# Tuning a nanobody against peptide deformylase

The target is peptide deformylase from a Parcubacteria group bacterium, an enzyme that removes the formyl group from the start of newly made proteins.

Target sequence: MLDRDAKILRLVAKPIPQKDIGTKKLGDIIAKMKKAVRAEEDGVAIAAPQIGASLRMFVVKGGILPRHPVDQVFINPEMIKASKKKHKVEEGCLSVRYLYGAVDRHEKATITAYDEKGAKKTFGASGLLAQIFQHEIDHLEGVLFTDKAENVRDLPPEKGS

Starting nanobody: QVQLQESGGGLVQAGGSLRLSCAASAAISNIFKVGWYRQAPGKERAAAAAALIGGGTRAADSVKGRFTISRDNAKNTVYLQMNSLKPEDTAVYYCAARLSPYSPRYYWGQGTQVTVSS

Here is the predicted structure of the unmutated complex.
């Protein structure tokens, strides 16, 4: 997992050509992403830039999306609809250790993306799932939650007494 | 921000079953993770099973196949069905909730004792 100071996290990630979907090269990157998100006990998602790949792709861990028990890959995701109503939600990020802050997020969001097999899918989400989609798509635009957050606090783990 | 109340603990013979309940004061359909932790005498508290917001579940290897976690969103309640209980399952069982993956905070119930006799 790359730190917030890594320059790649500030790039706009490159689209993945359709011909690359299903290749071994992309599959190896996907496997690395799945391993990285699973190394974090309560990790929910990871964007490709966070493992050093400037590609428009993120993975949501299995069991987070309704009726998706396996990890779901989102290739070339696009947000096509978002509610006008927003709400403030607490955010943190593995690449921005120990910083937490409140971010305004759309309550609902609809995205399109290609899966690992190259099929185009549409996902509607609300609440936490909509927050996850917006957070991960921001990573693909070189945006960290701290760019949008209010009341950012440094809450490192308590040391032993 | 959320209160958790466990029930269903007690004394049971080895090989028996118990069902633990955890009632939440807030809608569990909006909670990232609700699960069960247990603390055996002289040991550290350890995860037993968890239910994730999207319907995924986890179970520790020591209880896999014997413990089943489920949610009832309408009742704001999470259940732990414990089958084929062994003396080593004796512990205080705590319900715990993590409201968001983006916050490190956990909320804990008071615990319920499960004792498995040989």
């Amino acid at each position: 997992m790359l730190d917030r100071d890594a320059k790649i996290l500030r790039l706009v990630a490159k689209p993945i050509p359709q011909k690359d979907i299903g290749t071994k090269k992309l599959g190896d990157i996907i496997a690395k992403m799945k391993k990285a998100v699973r190394a974090e006990e309560d990790g929910v998602a990871i964007a490709a830039p966070q493992i050093g790949a400037s590609l428009r792709m993120f993975v949501v861990k299995g069991g987070i999306l309704p009726r998706h028990p396996v990890d779901q890959v989102f290739i070339n995701p696009e947000m096509i609809k978002a509610s006008k109503k927003k709400h403030k939600v607490e955010e943190g990020c593995l690449s921005v250790r120990y910083l937490y802050g409140a971010v305004d997020r759309h309550e609902k969001a609809t995205i399109t993306a290609y899966d690992e097999k190259g099929a185009k899918k549409t996902f509607g989400a609300s609440g936490l799932l909509a927050q996850i989609f917006q957070h991960e798509i921001d990573h693909l635009e070189g945006v960290l939650f701290t760019d949008k957050a209010e009341n950012v606090r440094d809450l490192p783990p308590e040391k032993g007494s | 921000q959320v209160q958790l109340q466990e029930s269903g603990g007690g004394l049971v013979q080895a090989g028996g079953s118990l069902r633990l309940s955890c009632a939440a004061s807030a809608a569990i359909s909006n909670i990232f993770k609700v699960g069960w932790y247990r603390q055996a005498p002289g040991k550290e508290r350890a995860a037993a099973a968890a239910a994730l917001i999207g319907g995924g579940t986890r179970a520790a290897d020591s209880v896999k196949g014997r413990f089943t976690i489920s949610r009832d969103n309408a009742k704001n309640t999470v259940y732990l069905q414990m089958n084929s209980l062994k003396p080593e399952d004796t512990a205080v069982y705590y319900c715990a909730a993590r409201l968001s993956p983006y916050s490190p905070r956990y909320y804990w119930g008071q615990g319920t004792q499960v004792t498995v006799s040989s």

The site combines a helical stretch of the target from Leu128 to Glu136, strand residues including Glu90 to Gly92 and Tyr100, and loops bearing Glu41, Asp42, Val44, Ile64 and Leu94. Numbering runs sequentially along each chain, with no antibody scheme.

Every structure and effect described here is computed, not measured. Each mutant is made from, and compared with, the best design so far, called the reference.

1. Q: After Pro104→Arg in the binder's CDR3, how well does it bind?

A: Better, the prediction says. Proline rests against the target's Tyr100, whereas arginine packs on Leu94, and the pose shifts. The binder's framework Glu44 gains a salt bridge to the target's Lys159, and its Gly54 moves a backbone hydrogen bond from the target's Gly63 to Ile64. The benefit may come from this resettling as much as from arginine itself. This mutant becomes the reference.

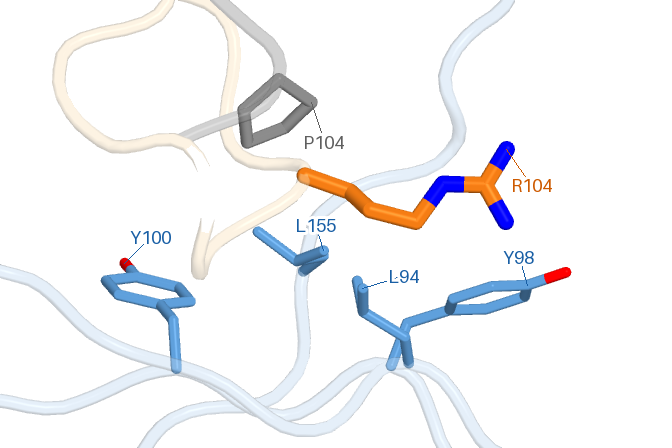
Pro104→Arg, with the old side chain in gray, the new one in orange, and target residues Leu94, Tyr98, Tyr100 and Leu155 in blue. The close-ups each come from a single predicted structure, whose polar contacts are dashed; the text counts only contacts that most of the models share.

2. Q: Which way does Arg58→His in CDR2 shift affinity?

A: Downward; affinity likely drops. Arginine forms salt bridges with the target's Glu41 and Asp42 and hydrogen-bonds to the Glu41 backbone. Histidine keeps no steady contact, probably because it is shorter and mostly uncharged, a poor match for an acidic loop. Arg58 stays.

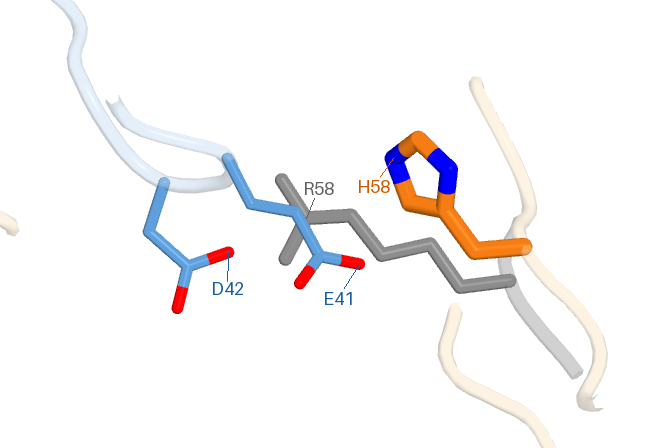
Arg58→His beside the target's Glu41 and Asp42.

3. Q: What effect does Pro101→Tyr in CDR3 have on binding?

A: A very unfavourable one, as modelled. Proline packs on the target's hydrophobic Val44 and Leu128, and with tyrosine no reliable pose emerges. The compact ring may both fit this spot and hold the loop in shape. The reference keeps Pro101.

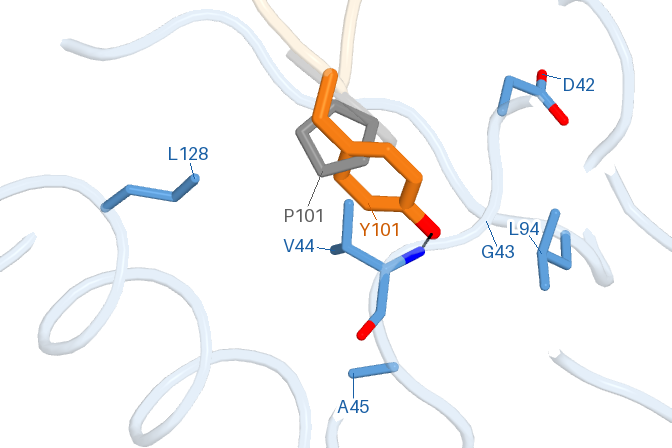
Pro101→Tyr with target residues including Val44, Ala45 and Leu128.

4. Q: With Gly54→His in CDR2, how well does the nanobody bind?

A: Probably better than before. Glycine offers the target's Ile64 a backbone hydrogen bond, and histidine packs against that residue instead. Covering a hydrophobic side chain plausibly outweighs the losses, which also include the binder's Ile53 easing off Leu128 and its Arg58 giving up the bond to the Glu41 backbone. The reference now carries Gly54→His/Pro104→Arg.

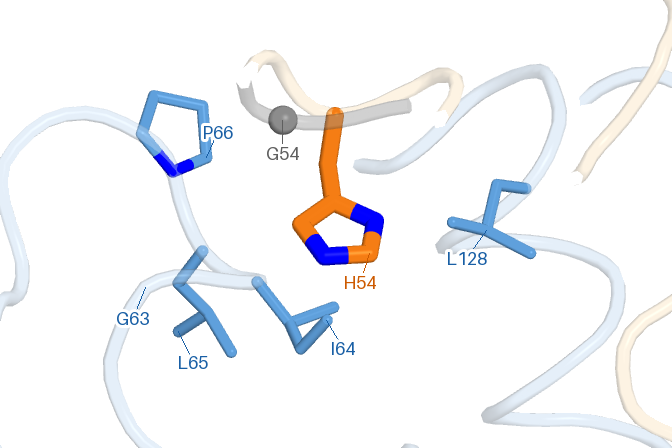
Gly54→His with the target's Gly63 to Pro66 and Leu128.

5. Q: Where does Tyr102→Gln in CDR3 send affinity?

A: Sharply downward, by prediction. Tyrosine lies against the target's Val44, Glu91, Gln131, Ile132 and His135, and hydrogen-bonds to Glu136 and, backbone to backbone, to Gly92. Glutamine can make hydrogen bonds but has no broad ring, which may be why the complex cannot be placed with confidence. Tyr102 is retained.

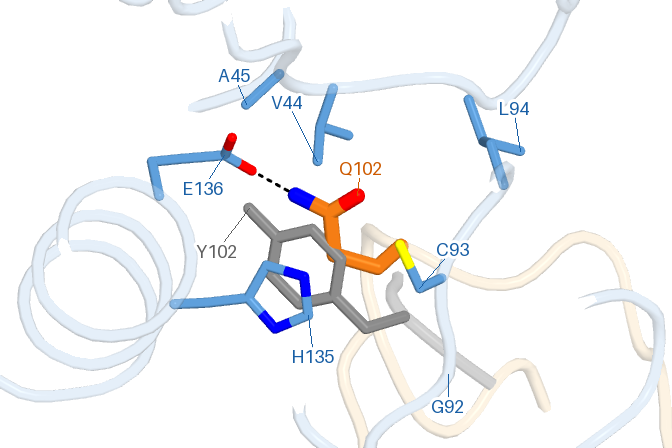
Tyr102→Gln with target residues including Val44, Gly92, His135 and Glu136.

6. Q: How does Leu99→Phe in CDR3 affect binding?

A: Predicted binding suffers badly. Leucine packs against the target's Glu90, while phenylalanine finds no lasting contact. That loss alone seems small for so large a drop, so the rigid ring may also disturb the loop. Leu99 stays.

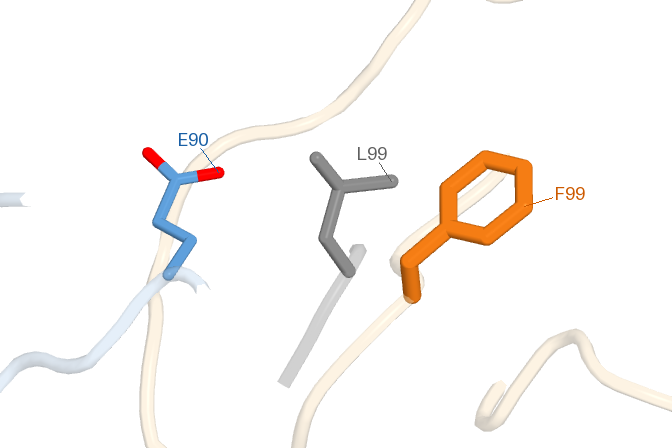
Leu99→Phe next to the target's Glu90.

7. Q: After Arg105→Phe in CDR3, how well does the binder hold on?

A: Probably about as well as before. Both side chains pack on the target's Tyr100 and Leu155. This suggests that the position supplies surface, which an aromatic ring can offer as well as arginine's long chain, and that the charge matters little. With no clear gain, the reference keeps Arg105.

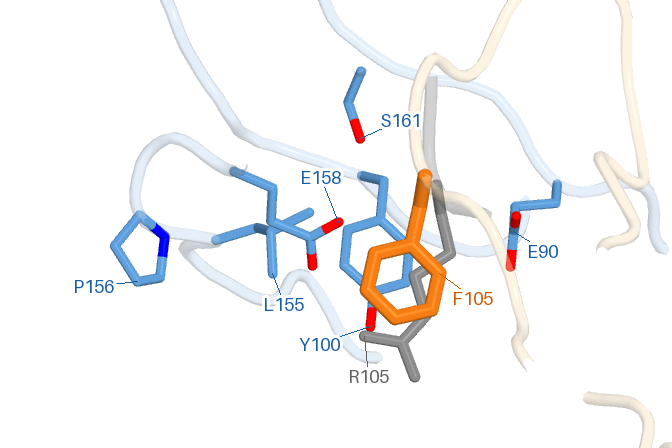
Arg105→Phe with target residues including Tyr100, Leu155 and Pro156.

8. Q: In which direction does Ser100→Ala in CDR3 move affinity?

A: Downward; affinity likely drops a long way. Serine nestles against the target's Glu90 and hydrogen-bonds to its backbone and to Gln131. Alanine lacks only the hydroxyl, yet yields no dependable pose, suggesting that those bonds help fix the loop in place. Ser100 stays.

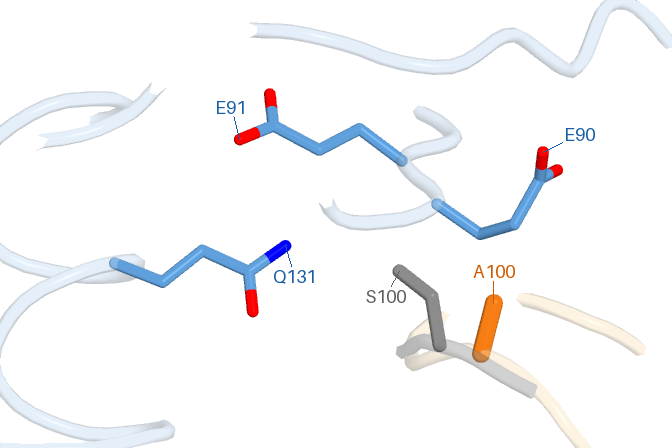
Ser100→Ala with the target's Glu90, Glu91 and Gln131.

9. Q: What does Tyr107→Trp in CDR3 do to binding?

A: It is predicted to weaken it. Tyrosine packs on the target's Glu90 and hydrogen-bonds to it, whereas tryptophan only grazes it. The binder's Arg104 also loses its contact with Leu94. A phenolic hydroxyl seems better placed for this glutamate than a larger ring, and Tyr107 remains.

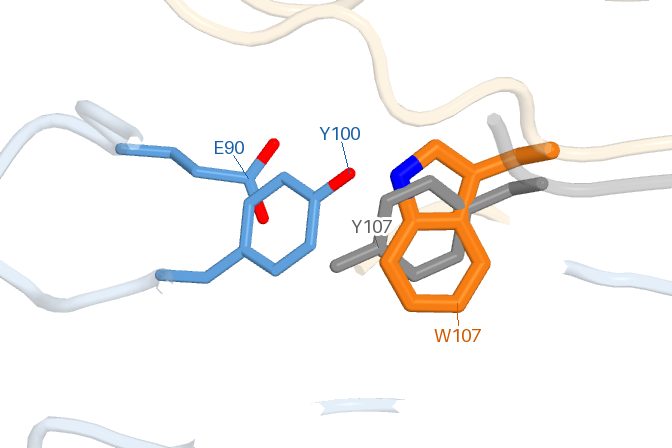
Tyr107→Trp with the target's Glu90 and Tyr100.

10. Q: How well does the nanobody bind after Pro101→Val in CDR3?

A: Probably far less well. Valine is hydrophobic and close to proline in size, so it might seem suited to the target's Val44 and Leu128, but the modelled pose becomes uncertain. Bulk alone is therefore unlikely to be the trouble at this position; proline's constraint on the backbone may matter. The reference is unchanged.

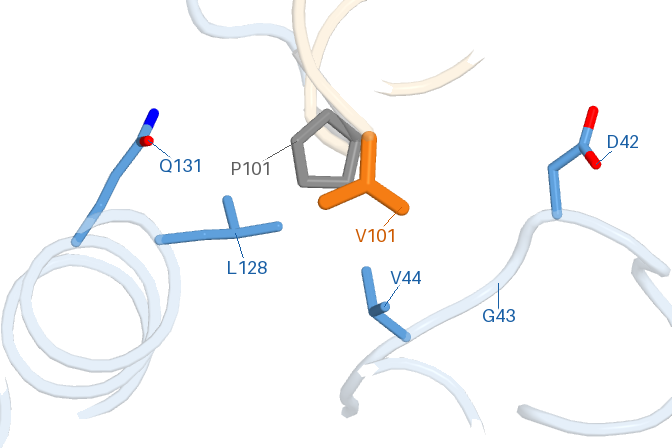
Pro101→Val with target residues including Val44, Leu128 and Gln131.

11. Q: Which way does Pro101→Ile in CDR3 push affinity?

A: Steeply down, according to the prediction. Isoleucine offers more hydrocarbon to the target's Val44 and Leu128, but no convincing arrangement results. Like tyrosine and valine, it lacks the ring that closes onto the backbone, so the loop's shape is the likely common factor. Pro101 stays.

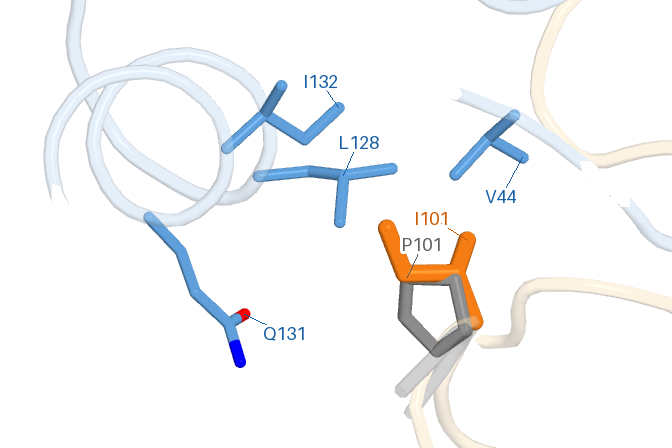
Pro101→Ile with the target's Val44, Leu128, Gln131 and Ile132.

12. Q: What is the effect of Tyr102→Trp in CDR3?

A: Strongly unfavourable for computed binding. Tryptophan keeps much of tyrosine's packing, adds the target's Leu128 and still bonds to the Gly92 backbone, but loses the hydrogen bond to Glu136. The pose shifts: the binder's Lys33 trades its salt bridge with Asp42 for one with Glu41, and its Phe32 leaves Val44. Being aromatic is apparently not enough, and tyrosine is kept.

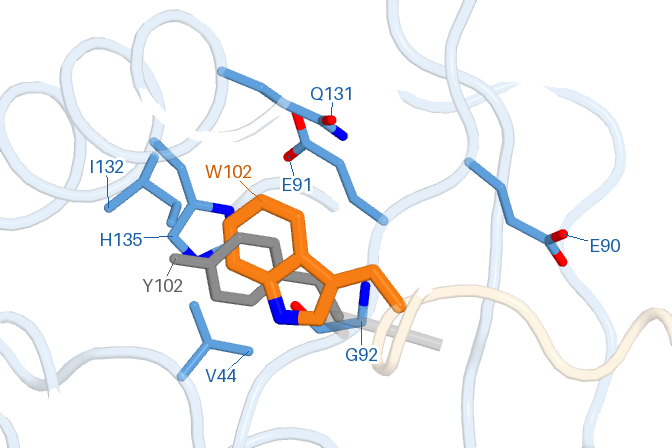
Tyr102→Trp with target residues including Val44, Gly92, Ile132 and His135.

13. Q: After Ser103→Gly in CDR3, how well does the binder bind?

A: Probably much less well than before. Serine hydrogen-bonds to the target's Glu90 and packs on Glu90 and Glu91. Glycine removes the side chain and makes the backbone more flexible, and either change could explain why no trustworthy pose is found. Ser103 stays.

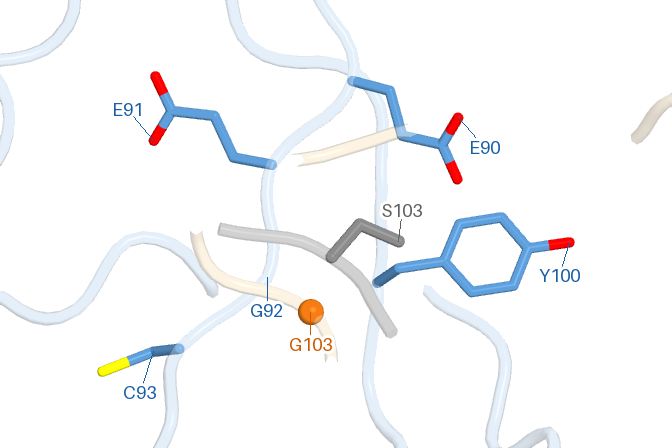
Ser103→Gly with the target's Glu90 to Cys93 and Tyr100.

14. Q: In which direction does Ile53→Arg in CDR2 shift affinity?

A: Neither; affinity is likely unchanged. In the reference, isoleucine only brushes the target's Leu128, while arginine packs against it. The added contact brings no clear benefit, perhaps because the charged tip gains no partner. Ile53 is kept.

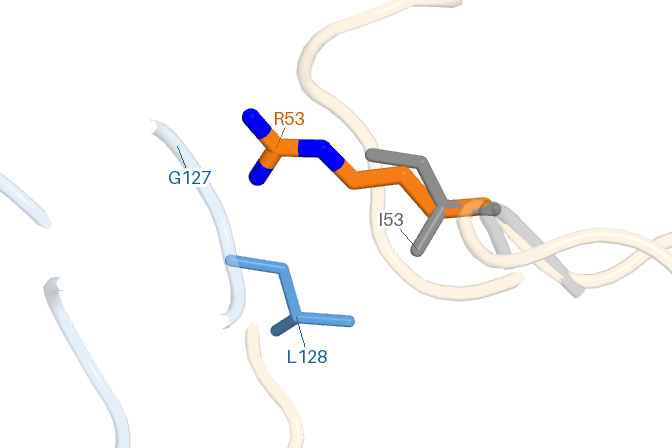
Ile53→Arg beside the target's Gly127 and Leu128.

15. Q: How does Ile53→Pro in CDR2 affect binding?

A: Unfavourably, in the prediction. Proline packs on the target's Leu65 and Leu128, and the neighbouring binder residue His54 gains a backbone hydrogen bond to Ile64. In CDR3, however, Pro101 loses the target's Leu128 and Arg104 loses Leu94. A closer CDR2 seems to come at the expense of the more important loop, and the reference stands.

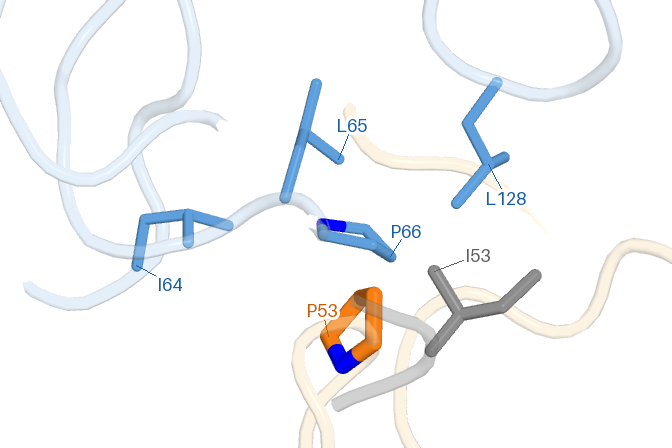
Ile53→Pro with the target's Ile64, Leu65, Pro66 and Leu128.

16. Q: How well does the nanobody bind with Ser100→Tyr in CDR3?

A: Probably far worse than before. Tyrosine has a hydroxyl, but carries it much farther from the backbone, presumably too far to repeat serine's bonds to the target's Glu90 and Gln131. No secure pose is obtained. Together with alanine, this points to a need for a side chain that is both small and polar. Ser100 stays.

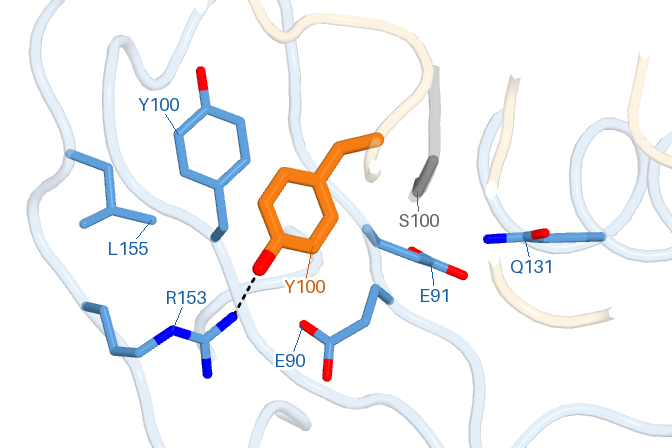
The binder's Ser100→Tyr with target residues including Glu90, Tyr100 and Gln131.

17. Q: Which way does Tyr102→Asn in CDR3 move affinity?

A: Downward; a large drop is expected. The short amide probably cannot fill the space between the target's Val44, Ile132 and His135 or reach Glu136, and the binder's placement is left unresolved. With glutamine and tryptophan, this suggests that the site favors tyrosine's particular combination of ring and hydroxyl. The reference is unchanged.

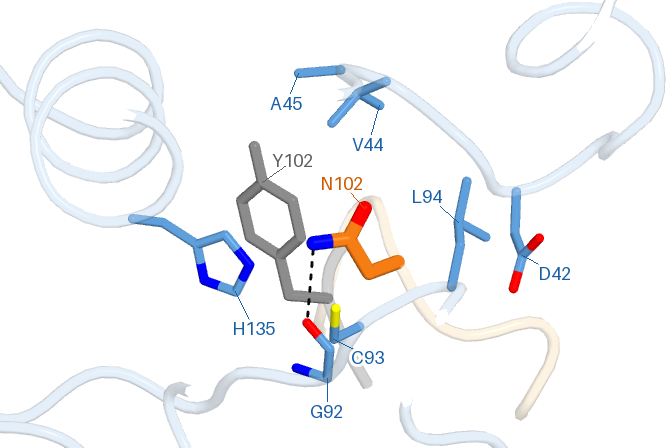
Tyr102→Asn with target residues including Val44, Gly92, Leu94 and His135.

The best design overall is Gly54→His/Pro104→Arg. It is predicted to bind far better than the starting nanobody, though confidence in its modelled interface is only moderate.

Final sequence: QVQLQESGGGLVQAGGSLRLSCAASAAISNIFKVGWYRQAPGKERAAAAAALIHGGTRAADSVKGRFTISRDNAKNTVYLQMNSLKPEDTAVYYCAARLSPYSRRYYWGQGTQVTVSS

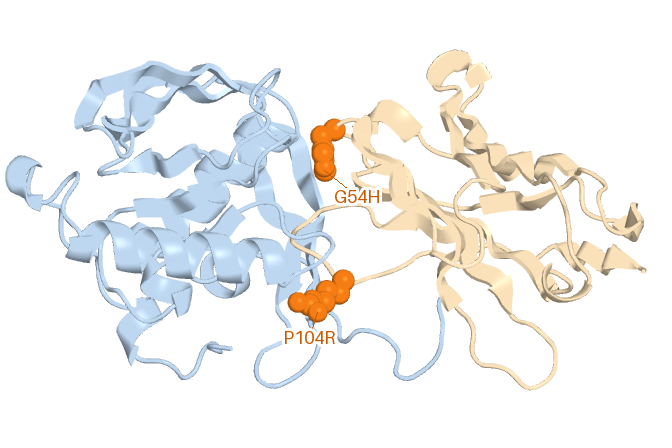
The whole final complex, with the target in pale blue, the binder in pale orange, and the mutated His54 and Arg104 side chains as orange spheres.

So what does this target want from a binder? The predictions favor a precisely shaped CDR3 core from Leu99 to Ser103. That means tyrosine at 102, packed against the target's helix and bonded to Glu136, and proline at 101 against Val44 and Leu128. The target's Glu90 is best met by small hydroxyl side chains at binder positions 100 and 103, leucine at 99 and tyrosine at 107.

Around that core, the predictions favor positive charge facing the target's Glu41 and Asp42. Arg58 supplies it, along with Lys33 and Arg98, although those two are untested, as is the hydrophobic contact made by Phe32. The predicted gains come beside the core, from histidine at 54 against the target's Ile64 and arginine at 104 against Leu94. There is some latitude at 105, which accepts arginine or phenylalanine, and at 53, which accepts isoleucine or arginine.

The changes to avoid, on this computed evidence, are stripping hydroxyls from the core, replacing its proline, enlarging the side chains around Glu90 or at position 102, and adding CDR2 contacts that cost CDR3 its own.